Side-chain replacements in an antibody Fv directed at MazF3

The target was the mRNA interferase MazF3: MKRGEIRWYRFKAPDKKRPVLILTRDSMLEYLGEVTVAPLTSTIRDIPSEVLLTKPDGMPTECAINCDHIQTVSKGNIGSVITILSPEKLQAVRAAVMFALNL

The starting Fv (each chain numbered sequentially, with H: and L: marking heavy and light residues and target residues left unprefixed) was: VH: QVQLVQSGAEVKKPGASVKVSCKASGYTSTTSPTNWMRQAPGQGLEWMGWIYRYSGETTYADKFQGRVTFTLDTSISTAYMELSRLRSDDTAVYYCARTAYIDDEFIEGMAIWGQGTLVTVSS VL: DVVMTQSPLSLPVTLGQPASISCRSSQSLQWFEDKDYLHWYLQKPGQSPQLLIYLASNRVSGVPDRFSGSGSGTDFTLKISRVEAEDVGVYYCMQSLQSPRTFGQGTKLEIK

In silico complex, binder last:
Amino acid sequence: MKRGEIRWYRFKAPDKKRPVLILTRDSMLEYLGEVTVAPLTSTIRDIPSEVLLTKPDGMPTECAINCDHIQTVSKGNIGSVITILSPEKLQAVRAAVMFALNL
Amino acid sequence: QVQLVQSGAEVKKPGASVKVSCKASGYTSTTSPTNWMRQAPGQGLEWMGWIYRYSGETTYADKFQGRVTFTLDTSISTAYMELSRLRSDDTAVYYCARTAYIDDEFIEGMAIWGQGTLVTVSS
Amino acid sequence: DVVMTQSPLSLPVTLGQPASISCRSSQSLQWFEDKDYLHWYLQKPGQSPQLLIYLASNRVSGVPDRFSGSGSGTDFTLKISRVEAEDVGVYYCMQSLQSPRTFGQGTKLEIK
Repeated sequence: MKRGEIRWYRFKAPDKKRPVLILTRDSMLEYLGEVTVAPLTSTIRDIPSEVLLTKPDGMPTECAINCDHIQTVSKGNIGSVITILSPEKLQAVRAAVMFALNL
Repeated sequence: QVQLVQSGAEVKKPGASVKVSCKASGYTSTTSPTNWMRQAPGQGLEWMGWIYRYSGETTYADKFQGRVTFTLDTSISTAYMELSRLRSDDTAVYYCARTAYIDDEFIEGMAIWGQGTLVTVSS
Repeated sequence: DVVMTQSPLSLPVTLGQPASISCRSSQSLQWFEDKDYLHWYLQKPGQSPQLLIYLASNRVSGVPDRFSGSGSGTDFTLKISRVEAEDVGVYYCMQSLQSPRTFGQGTKLEIK
């Protein structure tokens, strides 16, 4: 597991999965029982706290990383990798997180 | 209330280019990608692509790849569609459209449409 | 590309009678969310399309309650409980799950 990976996350019933972006820094991922993530959505609102992902990013269709809904989740509920973000998209995520948190 | 106002009808010769504008006016959130569609006379609707406003990222339908360019001028709330190397089968009404909020709910689908721009390509 | 297939393509209806339009997609319009990314539009003669139904079953504010949408996955239906003269036009379904976004061929509703 590495920062910048898009992985499946199992959330509460009924057996739903959602892609999430791993945000927690690599140096602590092995040691932490929880990780900070941003969920993905197929609802694209084109707002500064979202980052667009497309087929070239390794997604099967267009979707957005929703940085307004950053949360900490149990590492045990994080499943398989879908793709890993490019440095350019990670930079866009940094900007979106800063916007969402007014940093 | 948001309105999309498009530029006027144009007549072009084969091989020329056309640039259609789409200006958001009224009270606007400006928070959705601008979609572009066209409709040939007597035909159905065809999606050409969209432009993501904050990043400027574009997606073009394969049919138009290499001939169409979407741009934005955010200072005047205007999106542009430019189609080059025009052919007679490019004769159509061209539309811009966006999603919207209605009654504080984000409405999926394209709730706001421009009035359309007729582009006629004839020799 | 996701192919959207409408039936019928021509729909003559007597005023006051019900009408039903079918839309089938070549792929499920759900992915990881419990939403169907399927929308219905009406294009009245000489006008731009107007959104009637979004996400399969949600009526846009201001659309009369005689319009209803149903279905999920690949099969969707638009129903008009009692057709009025103002309902004349071409109806389109459209999917917004994948690029390119795609429309059905259209269903022309006419008063006979």

All structures and binding effects described here were predicted by a model, and none was measured experimentally.

The first variant was H:P33Q + H:Y52E + L:K35T. H:Pro33 had rested on Asp46, H:Tyr52 had lain against Ile44, Asp46 and Leu52, and L:Lys35 had hydrogen-bonded to Thr43. Predicted binding was far weaker, so the starting design remained the current lead. No reliable binding mode emerged, leaving no contacts to interpret, although a glutamate would plausibly be unwelcome beside Asp46 and two aliphatic side chains.

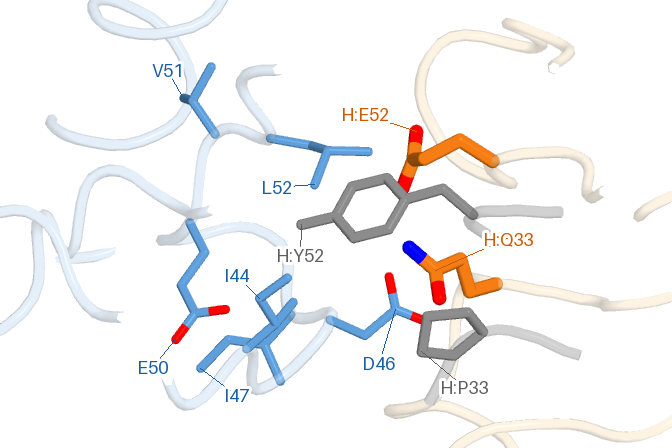
H:Y52E and H:P33Q near Ile44, Asp46 and Leu52, with old side chains gray, new ones orange and target residues blue. Here and below, any dashes link polar atoms that lie close in one sampled model; a bond that most other predictions lack is treated as absent in the text.

In H:Y54R + L:F32Q, two aromatic residues were replaced. H:Tyr54 in CDR-H2 had covered Asp46, Ile47 and Pro48, and L:Phe32 in CDR-L1 had touched the strand residues Trp8, Arg18, Pro19, Leu40 and Thr41. The pair was predicted to be neutral and was not retained. The arginine kept the packing but lost a backbone hydrogen bond to Asp46, while the glutamine reached only Arg18. The contacts did not explain why these losses cost so little.

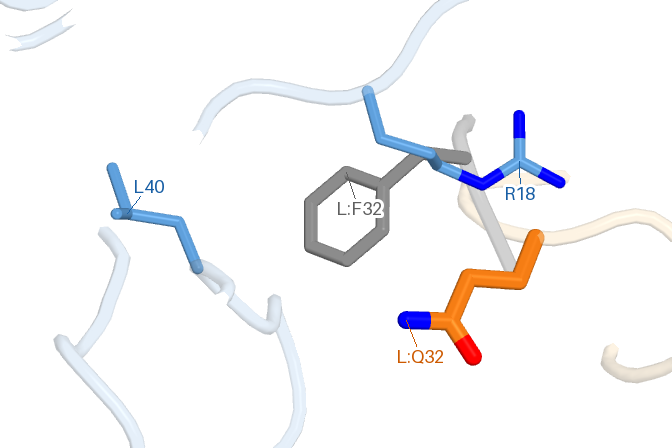
L:F32Q beside Arg18 and Leu40, with the old binder superposed on the new pose.

H:T31N + L:Y37K altered a threonine that grazed Arg45, Asp46 and Ile47, and a tyrosine that lay on Ser42 and hydrogen-bonded to Thr43. Predicted affinity was higher, and this variant became the current lead. H:Asn31 stayed peripheral, whereas L:Lys37 hydrogen-bonded to both the backbone and side chain of Ser42. Nearby, L:Trp31 gained Trp8 and Met59 while leaving Cys63. A flexible donor may suit the oxygens of this target loop, but neither replacement was tested alone.

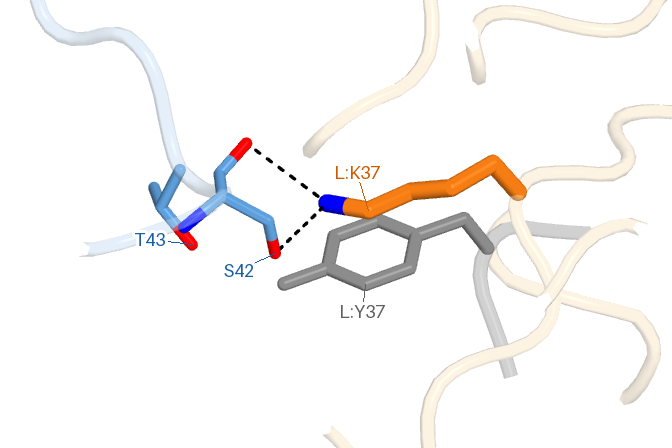
L:Y37K with Ser42 and Thr43.

Next came H:S32G + H:Y54F + L:R101Y. H:Ser32 had skimmed Arg45 and Asp46, H:Tyr54 had touched Pro48 and made a backbone hydrogen bond to Asp46, and L:Arg101 in CDR-L3 had formed a salt bridge with Glu62. The predicted effect was positive, and all three were carried forward. H:Phe54 kept the backbone bond and covered Asp46, Ile47 and Pro48. L:Tyr101 lay against Glu62, and both it and H:Trp50 hydrogen-bonded to that residue. Closer packing and neutral donors may have outweighed the lost ion pair.

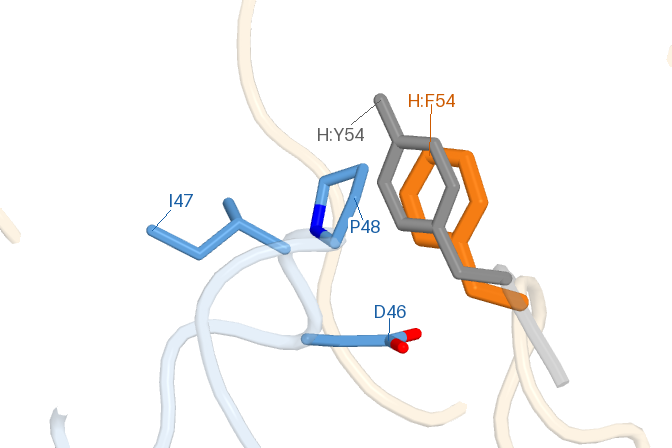
H:Y54F with Asp46, Ile47 and Pro48.

H:N31E + H:E108G + L:F32W changed the peripheral asparagine, a CDR-H3 glutamate hydrogen-bonded to Thr43, and the phenylalanine on the strands. The combination was expected to reduce affinity and was set aside. H:Glu31 met Arg45, and L:Trp32 added Ser42 to the phenylalanine's contacts. However, H:Gly108 made no lasting contact, and L:Glu33 lost its salt bridge to Arg18. These polar losses probably exceeded any gain from the larger ring.

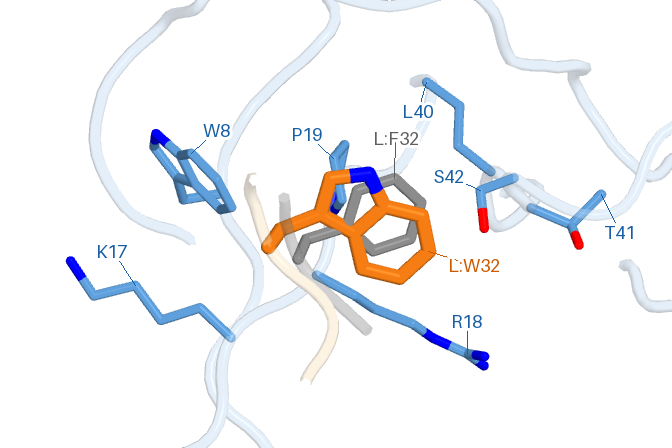
L:F32W among Trp8, Arg18, Pro19, Leu40, Thr41 and Ser42.

H:Y52R + L:F32I + L:Y101I replaced three rings, which had contacted Ile44, Asp46 and Leu52, the strand surface, and Glu62, respectively. Predicted affinity was lower than for the current lead. H:Arg52 formed a salt bridge with Asp46 but left Ile44, and L:Ile32 lost Arg18 and Leu40. L:Ile101 had no stable partner, and H:Trp50 also released Glu62. One new ion pair apparently could not compensate for the aromatic contacts.

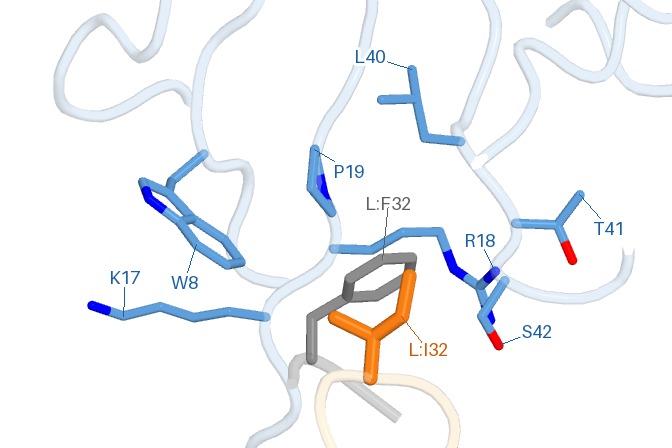
L:F32I near Trp8, Arg18, Pro19, Leu40, Thr41 and Ser42.

H:F54K + L:K37L exchanged the ring on Asp46, Ile47 and Pro48 and the lysine bonded to Ser42. This variant was predicted to be deleterious. The Fv shifted, leaving H:Lys54 without a steady contact and placing L:Leu37 against Pro60 and Thr61. Leucine has no side-chain donor, and releasing both ends of the loop from Ser42 to Pro48 may have allowed the movement.

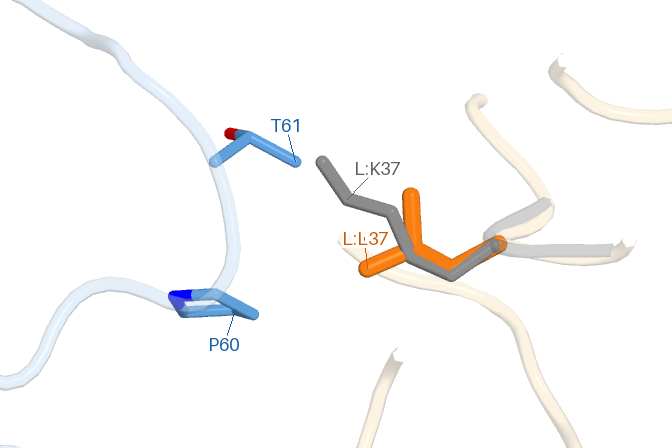
L:K37L beside Pro60 and Thr61, with the old binder superposed on the new pose.

In H:P33K + L:W31V + L:F32D, the proline had only brushed Asp46, while L:Trp31 had spanned Trp8, Pro19, Met59, Pro60 and Thr61, alongside L:Phe32 on the strands. Predicted binding was much weaker. In an altered pose, H:Lys33 paired with Glu62 and L:Asp32 with Arg18, but L:Val31 touched only Ser42. Exposed salt bridges compete with water, and these were probably a poor exchange for broad nonpolar packing.

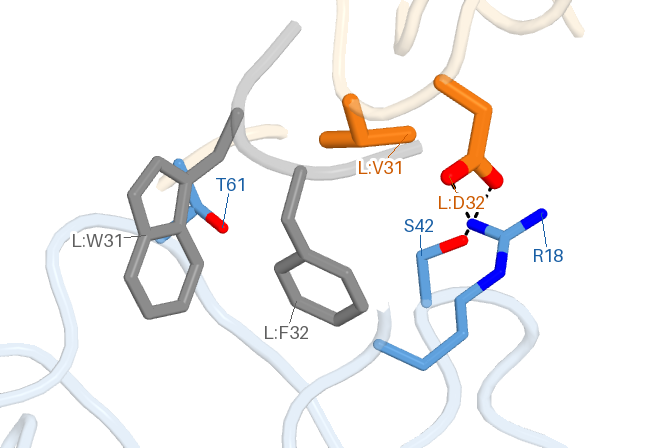
L:F32D and L:W31V near Arg18, Ser42 and Thr61, with the old binder superposed on the new pose.

H:E57Y + L:F32L + L:S99R combined a change on the strand surface with two polar sites. H:Glu57 had touched Leu52 and paired with the helix residue Lys89, and L:Ser99 had hydrogen-bonded to Glu62. The predicted effect was strongly negative. H:Tyr57 kept only Leu52, and L:Leu32 only Trp8 and Pro19. L:Arg99 formed a salt bridge with Glu62, but H:Trp50 lost its hydrogen bond there, suggesting that the long side chain disturbed an existing network.

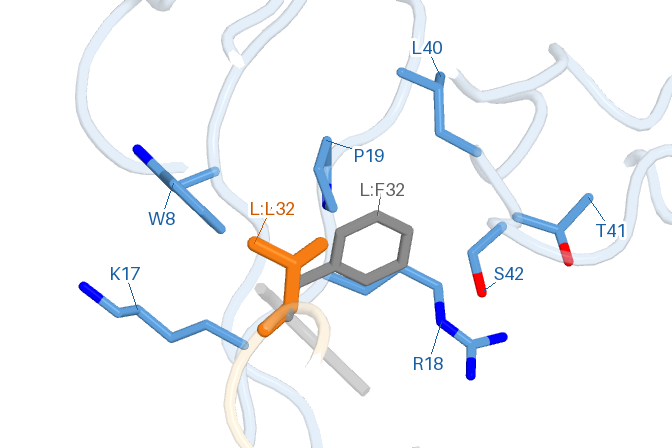
L:F32L with Trp8, Arg18, Pro19, Leu40 and Thr41.

H:G32A + L:E33D + L:S99G involved a glycine at the edge of Arg45 and Asp46, a glutamate bonded to Arg18 and Ser42, and the serine on Glu62. Predicted affinity was essentially unchanged, and the current lead was kept. H:Ala32 remained marginal, L:Asp33 held Ser42 without Arg18, and L:Gly99 made a backbone hydrogen bond to Glu62. Both the Arg18 salt bridge and the L:Ser99 hydroxyl therefore seemed dispensable in this setting.

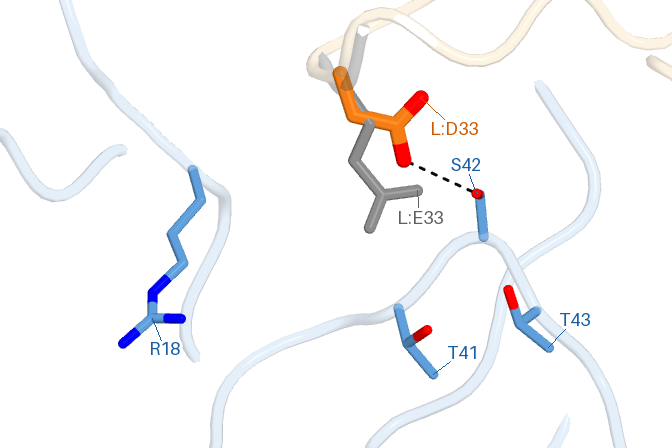
L:E33D with Arg18, Thr41, Ser42 and Thr43.

L:F32Q + L:E33L replaced the ring on the strands and the adjacent partner of Arg18 and Ser42. Binding was predicted to be weaker. L:Gln32 touched only Trp8 and Pro19, L:Leu33 merely grazed Asp15, and L:Trp31 moved off Trp8 and Met59. Since L:F32Q had been tolerated earlier, the lost hydrogen bonds to Ser42 were a plausible cause, although the two backgrounds differed.

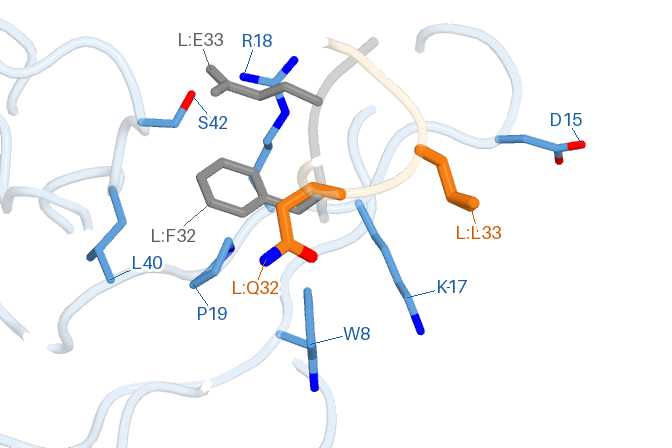
L:F32Q and L:E33L near Trp8, Asp15, Arg18, Pro19 and Ser42.

L:F32E + L:S99M again altered the ring on the strands, now with the serine bonded to Glu62. Predicted affinity was far lower. L:Glu32 retained only Trp8. L:Met99 lay on Glu62 and made a backbone bond to it, while H:Trp50 lost Leu52, Thr54 and its hydrogen bond to Glu62. A charge on a largely nonpolar patch and crowding near Glu62 may both have contributed.

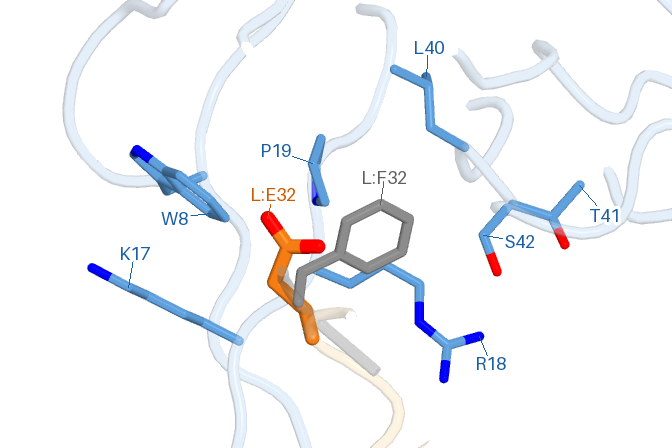
L:F32E beside Trp8, Arg18, Pro19, Leu40 and Thr41.

In H:Y101P + L:F32Y + L:D34I, the CDR-H3 tyrosine had scarcely reached Arg45, the phenylalanine had covered the strands, and the aspartate had formed a salt bridge with Lys16. The set was predicted to be highly deleterious. H:Pro101 had no consistent contact, L:Tyr32 kept only Trp8 and Pro19, and L:Ile34 lay against Arg18. L:Trp31 left Trp8, Met59 and Pro60. CDR-L1 seemed to have been reseated, and proline may also have distorted CDR-H3.

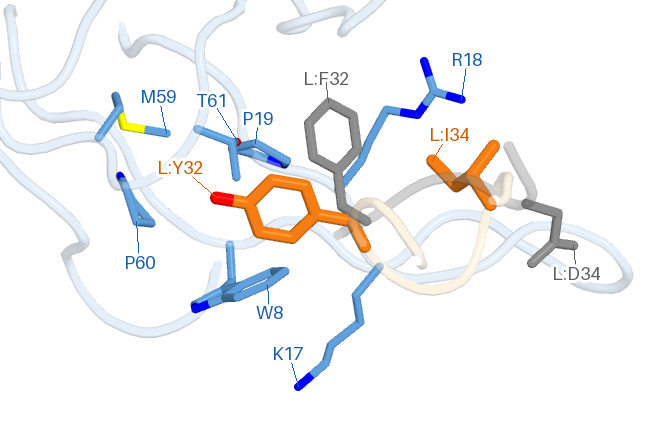
L:F32Y and L:D34I near Trp8, Arg18, Pro19, Met59 and Pro60.

L:E33D + L:L97F shortened the glutamate bonded to Arg18 and Ser42 and enlarged a CDR-L3 leucine resting on Thr61. The pair was expected to enhance affinity and became the current lead. L:Asp33 again held only Ser42, while L:Phe97 covered Pro60 and Thr61 and made a backbone hydrogen bond to Thr61. Aromatic rings pack well on proline, and L:E33D had appeared in a neutral variant, so L:L97F was the likelier contributor, though it was not isolated.

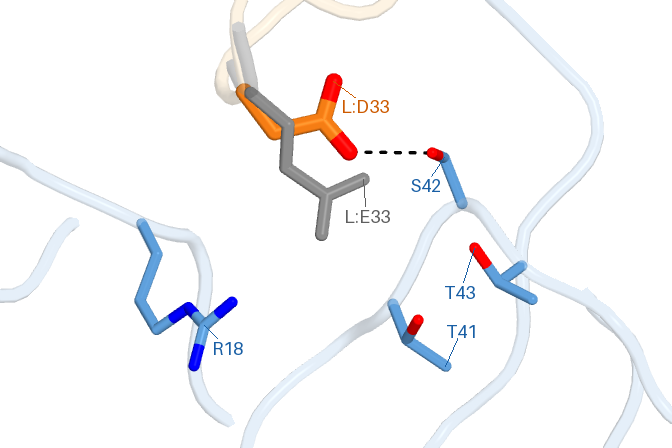
L:E33D beside Arg18, Thr41, Ser42 and Thr43.

H:Y101E + L:W31G + L:F32N replaced the tyrosine bordering Arg45 and both CDR-L1 rings, which together had covered Trp8, Arg18, Pro19, Thr41 and Met59 to Thr61. Predicted binding was far weaker. The pose changed, with H:Glu101 lacking a stable contact and L:Gly31 only skimming Ser42. L:Asn32 touched Thr41 and hydrogen-bonded to Ser42, which presumably could not make up for the lost aromatic surface.

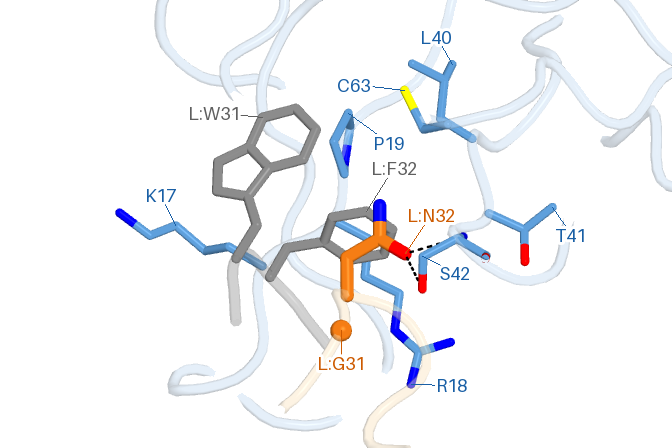
L:F32N and L:W31G near Arg18, Pro19, Thr41, Ser42 and Cys63.

The best design overall carried H:T31N + H:S32G + H:Y54F + L:E33D + L:Y37K + L:L97F + L:R101Y. Its interface was modelled with confidence, and its predicted binding was far stronger than that of the starting Fv.

Its sequence was: VH: QVQLVQSGAEVKKPGASVKVSCKASGYTSTNGPTNWMRQAPGQGLEWMGWIYRFSGETTYADKFQGRVTFTLDTSISTAYMELSRLRSDDTAVYYCARTAYIDDEFIEGMAIWGQGTLVTVSS VL: DVVMTQSPLSLPVTLGQPASISCRSSQSLQWFDDKDKLHWYLQKPGQSPQLLIYLASNRVSGVPDRFSGSGSGTDFTLKISRVEAEDVGVYYCMQSFQSPYTFGQGTKLEIK

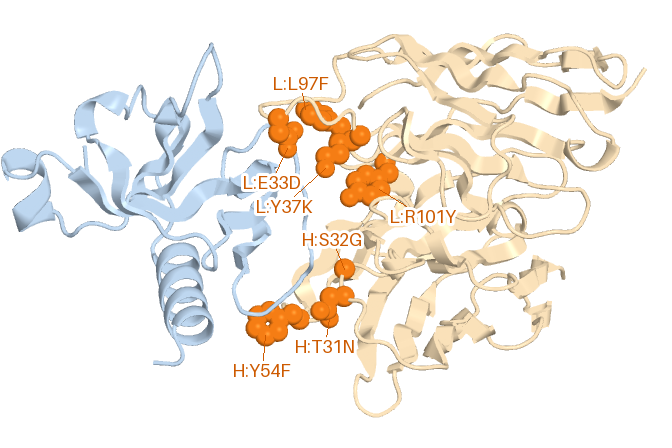
The final complex, with MazF3 pale blue, the Fv pale orange and side chains that differ from the start as orange spheres.

Taken together, the predictions favored aromatic cover of the strand surface and the Met59 to Thr61 loop, supplied by L:Trp31, L:Phe32 and L:Phe97. At Ser42 and Thr43 they favored hydrogen-bonding partners, namely L:Asp33, L:Lys35, L:Lys37 and H:Glu108. The stretch from Thr43 to Pro48 suited the rings of H:Phe106, H:Tyr52 and H:Phe54, with backbone hydrogen bonds to Asp46. Glu62 was best served by the neutral donors H:Trp50 and L:Tyr101 beside a small residue such as L:Ser99, while H:Glu57 complemented Lys89.

The predictions disfavored removing both CDR-L1 rings, placing a charge at H:Tyr52, putting long side chains at H:Pro33 or L:Ser99, and making the partners of Ser42 aliphatic. Replacing L:Phe32 was tolerated once but never accompanied a gain, and new salt bridges did not rescue variants that gave up aromatic packing. Because every variant combined replacements, these preferences for individual positions remain inferences.